Edits to a minibinder against an acyl-CoA thioesterase

The target is an acyl-CoA thioesterase from Eubacteriales: MSQMRNDCVFFCPIRVRYGEVDQQGVVYNGNYVVYTDVAFEEFLRSKGYPYRKLVNEYASEVCHKKATFEYISSAFEGDMLEVGVRVVKVGNRSFTLGFEIYRQGEEDPLVTSEIVYVGYDTQKRSSRPITELMRKLLGA

Starting binder: QGFLNAKELAKLVDVAASAAKKEGKKTGKKIDRITATIDNSDEAAKVKLNAFNKDGKKIITVEVELPAEGRQFVALPELLLKAVILEVRNH

Predicted complex (target, then binder):
């Protein structure tokens, strides 16, 4: 088992569906972004704080500042994926999560990602510090 | 500010990675693996793509800046597509 899998604090199971693939049954590269978004939301939900609640009640909306994806091999329709979430760092106005997407039963990831999220003030349309609640949920 | 939501990011990533692979195939590049970075922290969105052969050697690097000022999400994928195709074709 790789060290990266051992660093994940959460795994999100996702079944690849026909709407997410091309005619050869291969997942469109952009859908891996959606899988990371789902995993992030499910991670927060597992802590008792669905993302919408964080936005509506706790001023904890975030946006994507930077994203890096590495496409190593393909996932196919019907695959069961495990999207691992890793907390890479938590800064003042941003935090970085790592994602590792595995086909169930496989040791090496198909796709990896690091995403920098930034606290976002919707009214001012600018960044703001990460809330103390969000820091707690991320283990900081 | 040019921050992106997940749908916007997914569209740009898909355009960049798919365009690079498709155009690489048309021009005889043997692309096995792609990394894509979208950095939207400045006035311009920056896209960097690296393509690797099956031996792990980097064979193409594409760097594109897209203007963020006054932009609409709908226009960015088309601009990125054109830029990536030109860069891959010219390597």
């Amino acid at each position: 088992m790789s060290q990266m899998r051992n660093d994940c604090v959460f795994f999100c199971p996702i079944r690849v569906r026909y709407g997410e693939v091309d005619q050869q049954g291969v997942v469109y590269n952009g859908n891996y972004v959606v899988y990371t978004d789902v995993a992030f939301e499910e991670f927060l939900r597992s802590k008792g704080y669905p993302y919408r609640k964080l936005v509506n009640e706790y001023a904890s909306e975030v946006c994507h500042k930077k994203a890096t994806f590495e496409y190593i091999s393909s996932a196919f329709e019907g695959d069961m994926l495990e999207v691992g979430v890793r907390v890479v760092k938590v800064g003042n106005r941003s935090f970085t999560l790592g994602f590792e997407i595995y086909r169930q039963g496989e040791e090496d990831p198909l796709v990896t990602s690091e995403i920098v999220y930034v606290g976002y003030d919707t009214q001012k349309r600018s960044s703001r510090p990460i809330t103390e609640l969000m820091r707690k949920l991320l283990g900081a | 500010q040019g921050f992106l939501n997940a749908k916007e990011l997914a569209k740009l990533v898909d355009v960049a990675a798919s365009a690079a692979k498709k155009e690489g195939k048309k021009t005889g590049k043997k692309i096995d693996r792609i990394t894509a970075t979208i950095d939207n922290s400045d006035e311009a969105a920056k896209v960097k793509l690296n393509a690797f052969n099956k031996d792990g050697k980097k064979i193409i690097t594409v760097e594109v800046e897209l203007p963020a000022e006054g932009r609409q999400f709908v226009a960015l994928p088309e601009l990125l597509l054109k830029a990536v195709i030109l860069e891959v074709r010219n390597h």

All structures and changes in binding here are computed from modelled interfaces, not measured.

1. What happens when the binder takes A to M at position 17 and I to D at position 38? In the starting design, our first reference, helix residue A17 touches target N29 and Y71, and strand residue I38 pairs its backbone with target A67. The variant scores far below the reference, with no reliable placement. Methionine may crowd the helix, or aspartate, a poor strand former, may upset the pairing.

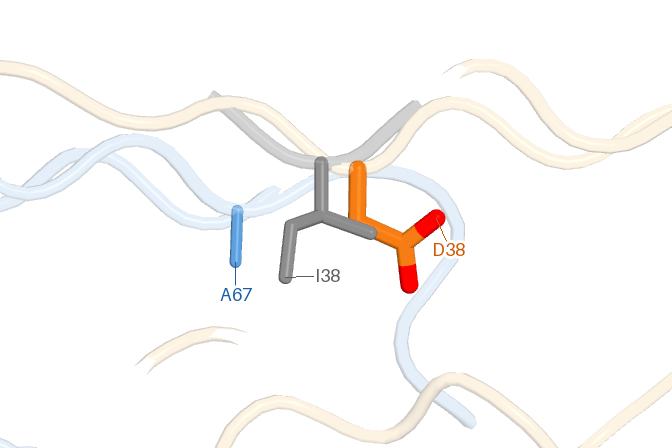
I to D at position 38 beside target A67, with the old side chain gray, the new one orange and target residues blue. The close-ups each come from a single predicted structure, whose polar contacts are dashed; the text goes by what most predictions agree on, which may be fewer bonds.

2. What about F to K at position 3 with V to T at position 13? Loop residue F3 rests on target C63, K65, V118 and Y120, and helix residue V13 on target V33, F69 and Y71. Predicted binding is much weaker, and the complex is uncertain. Both edits bring polar groups to largely hydrophobic patches, so either could be responsible.

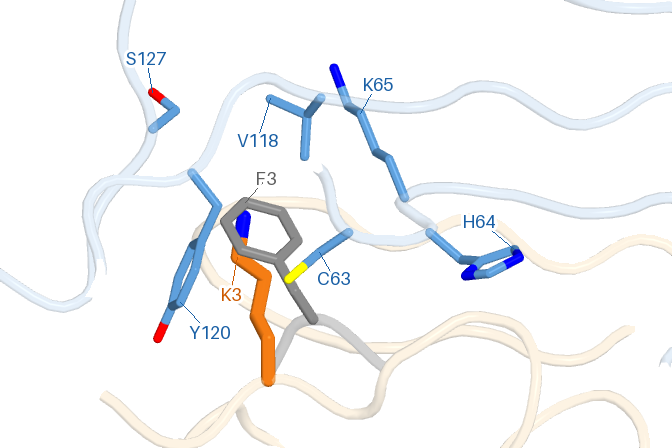
F to K at position 3, laid onto the earlier pose, near target C63, K65, V118 and Y120.

3. How does D to A at position 14 fare with D to E at position 42? D14 hydrogen-bonds to the backbone of target N29 and G30, while loop residue D42 has no lasting contact. Predicted affinity is higher, and this becomes the reference. A14 touches target N29, E42 stays free, and binder K7 gains a salt bridge to target D37. Removing a charge pressed against the target may help, though neither edit is tested alone.

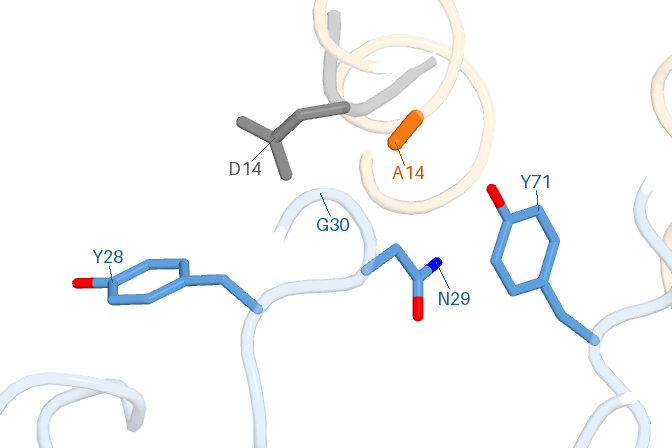
D to A at position 14, near target Y28, N29, G30 and Y71.

4. What follows from K to R at position 7 and R to W at position 33? Binder K7 forms a salt bridge with target D37 and touches H64, while binder R33 bridges to target E70 and touches I72. The variant scores below the reference. R7 keeps the lysine's contacts, but W33 loses its bridge and only grazes target Y71 and I72, making it the likelier cause.

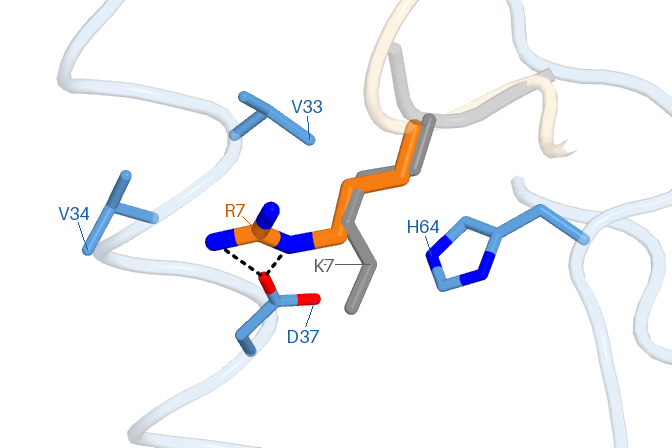
K to R at position 7, near target V33, V34, D37 and H64.

5. What if G to K at position 2 accompanies I to D at position 38? G2 brushes target R125, and I38 pairs with target A67. Predicted affinity is far lower, with no dependable pose. Aspartate at 38 has now done this with different partners, which casts suspicion on it, although lysine near target R125 could also be repelled.

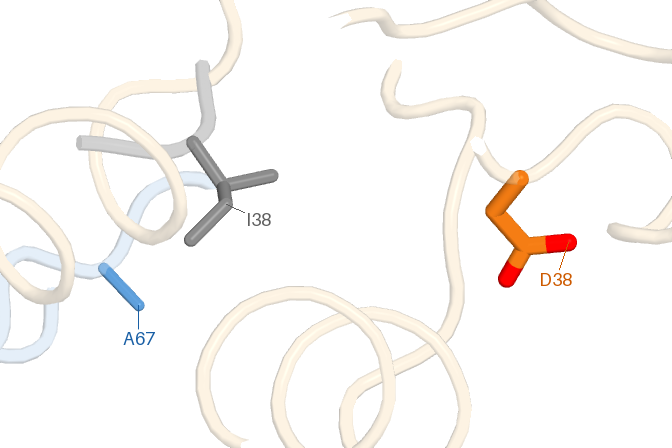
I to D at position 38, laid onto the earlier pose, beside target A67.

6. What comes of Q to H at position 1 and S to W at position 41? Both sit in loops, Q1 just reaching target R125 and S41 lying against target K65. The design scores far below the reference and finds no convincing placement. Tryptophan may be too large for the serine's space, but the edits cannot be separated.

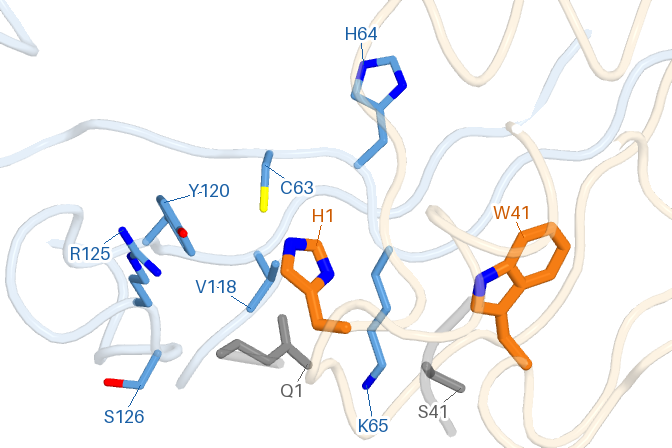
Q to H at position 1 and S to W at position 41, laid onto the earlier pose, near target K65, Y120 and R125.

7. How does the strand respond to T to S at position 35 and A to Y at position 36? T35 touches target E70, and A36 pairs its backbone with target F69. Predicted binding is weaker. Both interactions survive, and Y36 adds packing on target F69 and Y71 and a hydrogen bond to Y71. Binder R33 and S41 lose packing, however, so the ring may disturb the fit, or serine may support the strand less well.

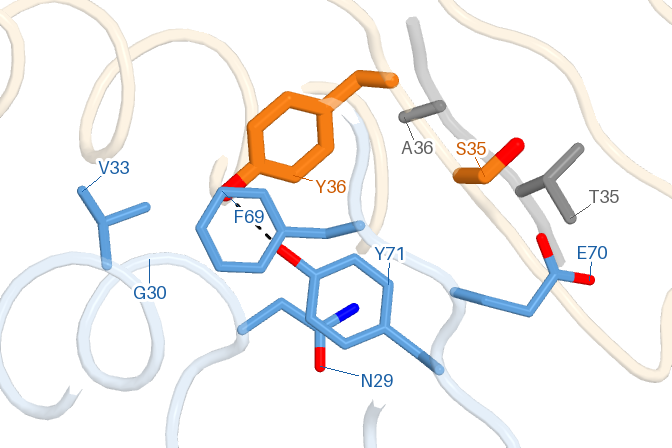
A to Y at position 36 and T to S at position 35, near target F69, E70 and Y71.

8. What does the helix make of K to R at position 7 and A to V at position 10? K7 bridges to target D37, and A10 lightly touches target V33 and F69. Predicted affinity is about the same, and the reference stays. R7 retains the bridge and V10 packs more fully on the same residues, suggesting room for valine but little reward.

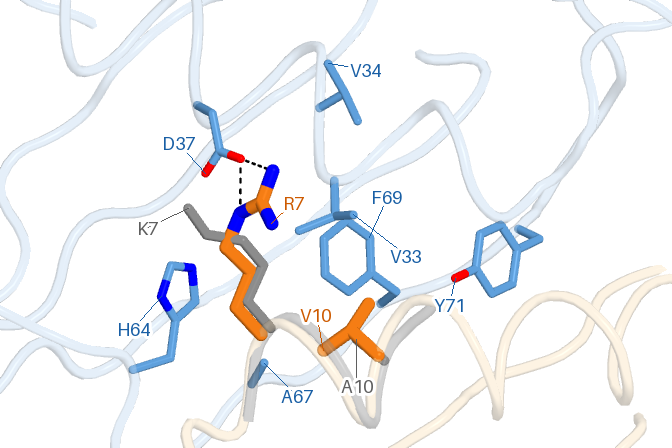
K to R at position 7 and A to V at position 10, near target V33, D37, H64 and F69.

9. What about N to Q at position 5 with A to H at position 14? Loop residue N5 hydrogen-bonds to the backbone of target H64, and A14 touches target N29. This scores below the reference. Q5 loses the bond, H14 leans on target Y28, and binder K7 loses its salt bridge. The larger ring may nudge the helix, though the missing hydrogen bond could matter as much.

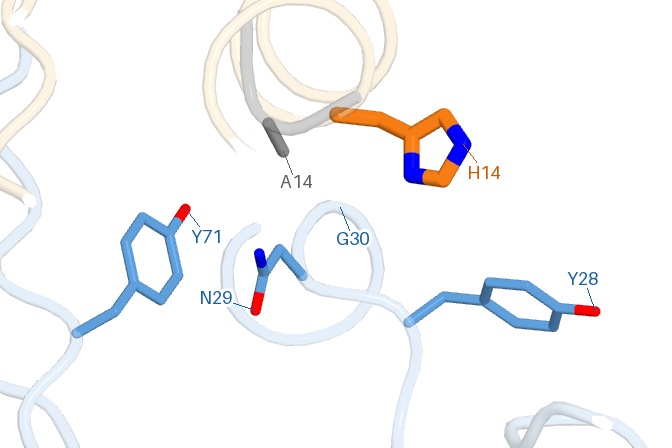
A to H at position 14, near target Y28, N29, G30 and Y71.

10. What happens with K to R at position 11 and A to K at position 36? Helix residue K11 lies on target V33, and A36 pairs with target F69. Predicted binding is much weaker, and no trustworthy complex emerges. Lysine at 36 is the more drastic edit, plausibly pushing a long, charged chain toward the rings of target F69 and Y71.

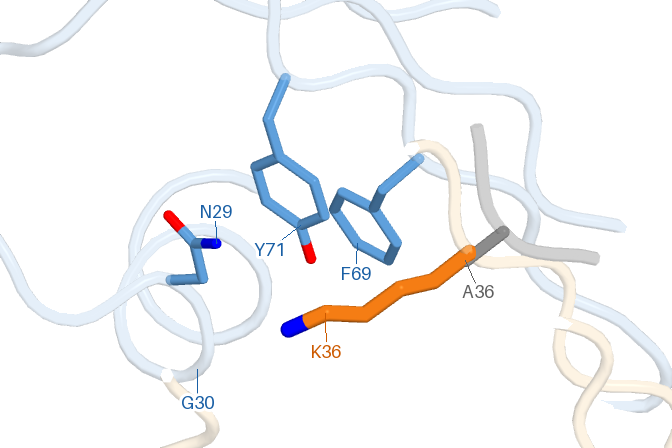
A to K at position 36, near target N29, G30, F69 and Y71.

11. Where do Q to N at position 1 and A to V at position 14 lead? Q1 grazes target R125, and A14 rests on target N29. Predicted affinity is far lower, with the pose unresolved. Valine branches close to the backbone and may fit this spot badly, but both variants edited at position 1 also lose their pose, so the cause is unclear.

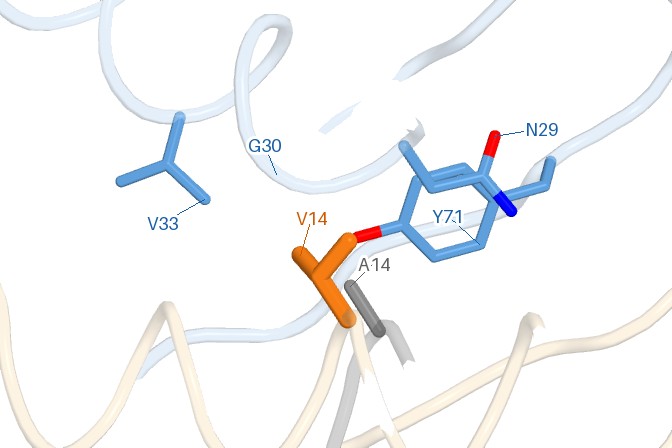
A to V at position 14, near target N29, G30, V33 and Y71.

12. How does K to R at position 11 do with R to Y at position 33? K11 touches target V33, and binder R33 bridges to target E70. The pair scores below the reference. R11 keeps its contact, while Y33 touches target E70 without a charge to pair with it, which may contribute. Since R11 permits a pose here, K36 looks more responsible for trial 10.

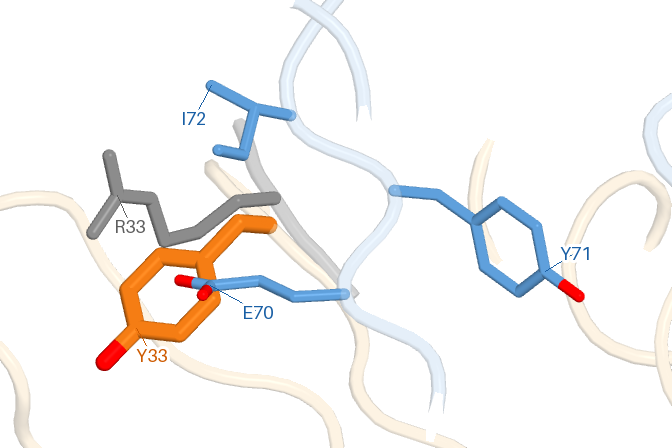
R to Y at position 33, near target E70, Y71 and I72.

13. What results from A to N at position 14 and T to V at position 37? A14 touches target N29, and strand residue T37 only skims target K66, A67 and T68. Predicted binding is much stronger, making this the reference. The pose shifts: N14 hydrogen-bonds to the backbone of target G30, and V37 packs on target T68. Binder A6 now meets target D37, which loses its bridge to K7. Asparagine offers a hydrogen bond without aspartate's charge, and valine suits strands, so both may contribute.

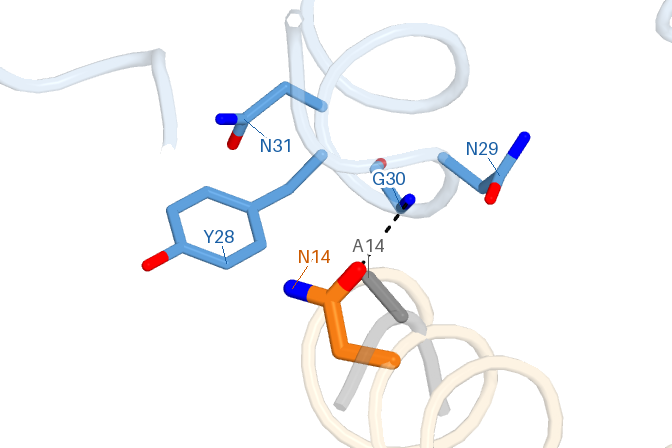
A to N at position 14, with the old binder laid onto the new pose, near target N29, G30 and N31.

14. What about K to E at position 7 and L to D at position 76? K7 now only brushes target V34, and loop residue L76 has no stable target contact. Predicted affinity is higher, and both edits pass into the reference. E7 still just brushes target V34, and D76 stays off the interface. The contacts do not explain the gain.

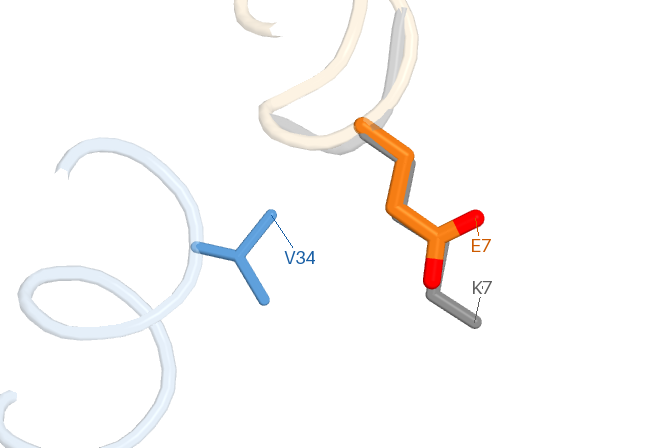
K to E at position 7, beside target V34.

15. What is the effect of D to E at position 32 and I to V at position 34? On the strand, D32 grazes target I72, while I34 pairs with target Y71 and packs against it. The variant scores far below the reference and has no reliable pose. Valine's shorter reach may leave a gap at target Y71, though E32 cannot be ruled out.

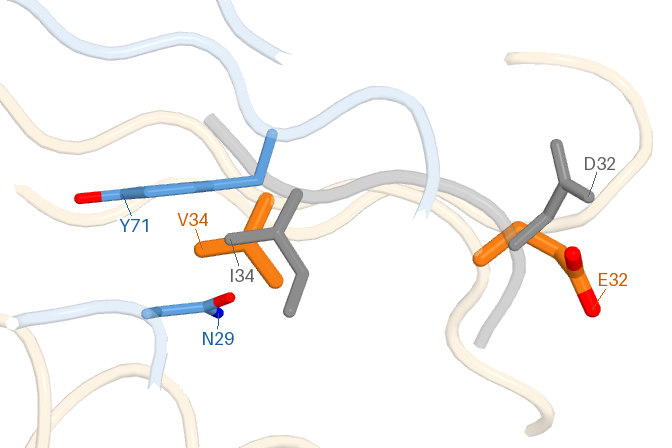
I to V at position 34 and D to E at position 32, near target N29 and Y71.

16. What follows from A to F at position 6 and E to D at position 7? A6 sits against target D37, and E7 skims target V34. Predicted binding is much weaker. F6 touches target D37 and H64, while D7 loses contact. A large ring may be awkward beside the target's carboxylate, and aspartate supports a helix less well than glutamate.

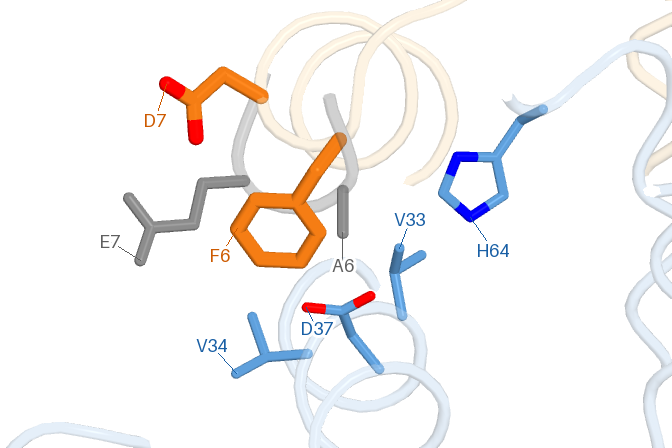
A to F at position 6 and E to D at position 7, near target V34, D37 and H64.

17. How do L to I at position 9 and R to K at position 33 compare? Helix residue L9 rests on target H64, and R33 bridges to target E70. The design scores level with the reference, which is kept. I9 touches target H64 and V33, and K33 preserves the bridge, so similar chemistry appears to serve equally well.

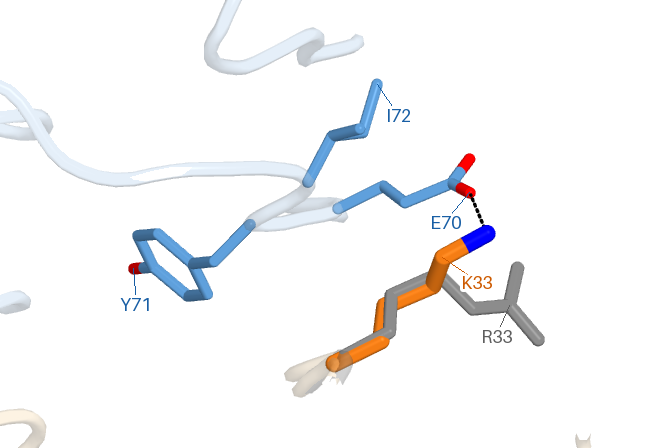
R to K at position 33, near target E70, Y71 and I72.

18. And R to F at position 33 with D to Q at position 39? R33 bridges to target E70, and strand residue D39 lightly touches target K65 and K66. Predicted affinity is essentially unchanged, so the reference stays. F33 merely grazes target Y71 and I72, and Q39 grazes target K65. The bridge seems dispensable here, unless Q39 compensates, which weakens it as an explanation for trials 4 and 12.

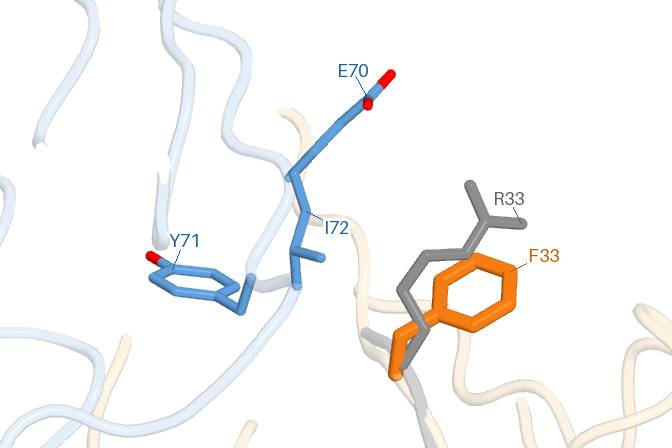
R to F at position 33, near target E70, Y71 and I72.

19. What comes of F to L at position 3 and K to G at position 21? F3 lies on target C63 and Y120, and helix residue K21 hydrogen-bonds to target N29. Predicted binding is about the same, and neither edit is kept. L3 covers the same residues, while G21 makes no contact. The patch apparently accepts a nonaromatic hydrophobic residue, and the lysine's bond seems to add little.

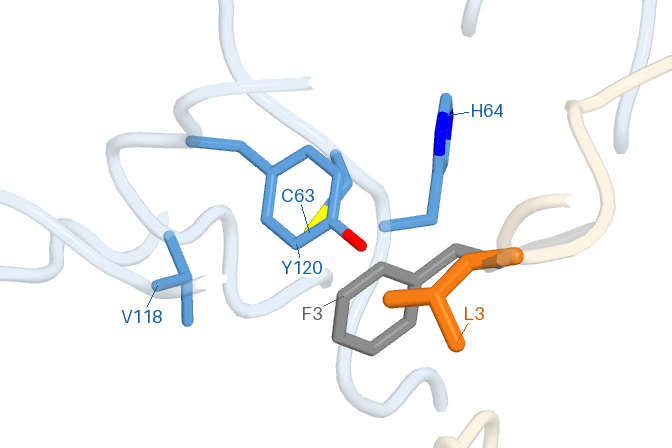
F to L at position 3, near target C63, H64, V118 and Y120.

The best design comes from trial 14 and scores far above the start, with a confidently predicted interface: QGFLNAEELAKLVNVAASAAKKEGKKTGKKIDRITAVIDNSEEAAKVKLNAFNKDGKKIITVEVELPAEGRQFVADPELLLKAVILEVRNH

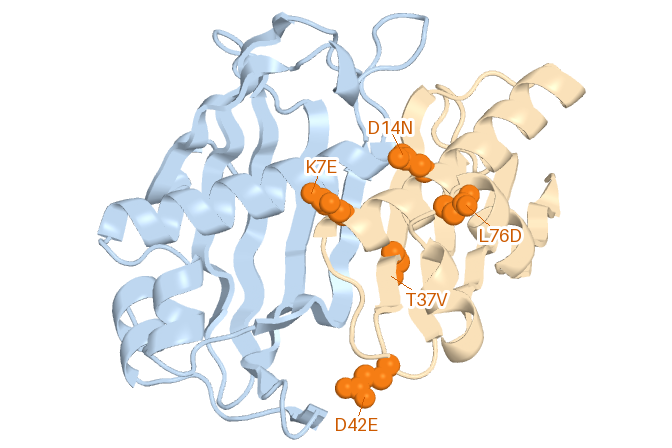
The final complex, with the target pale blue, the binder pale orange and side chains that differ from the start as orange spheres.

What does this target want from a binder? The predictions favor a strand whose backbone at binder positions 34, 36, 38 and 40 pairs with target Y71, F69, A67 and K65. They favor isoleucine at 34 and 38, alanine at 36 and valine at 37, against target T68. Position 3 suits a hydrophobic side chain, F or L, on target C63 and Y120. The helix does well with alanine at 6 and 17, A or V at 10, L or I at 9, valine at 13 and asparagine at 14, bonded to target G30. The best design also carries E7, D76 and E42, the last now reaching target Y120 and R125, while position 33 tolerates R, K or F.

The predictions disfavor charge at 3, 36 or 38, bulk at 6, 17, 36 or 41, and H or V at 14. Because edits came in pairs, these preferences remain inferences, with aspartate at 38 the best-supported thing to avoid.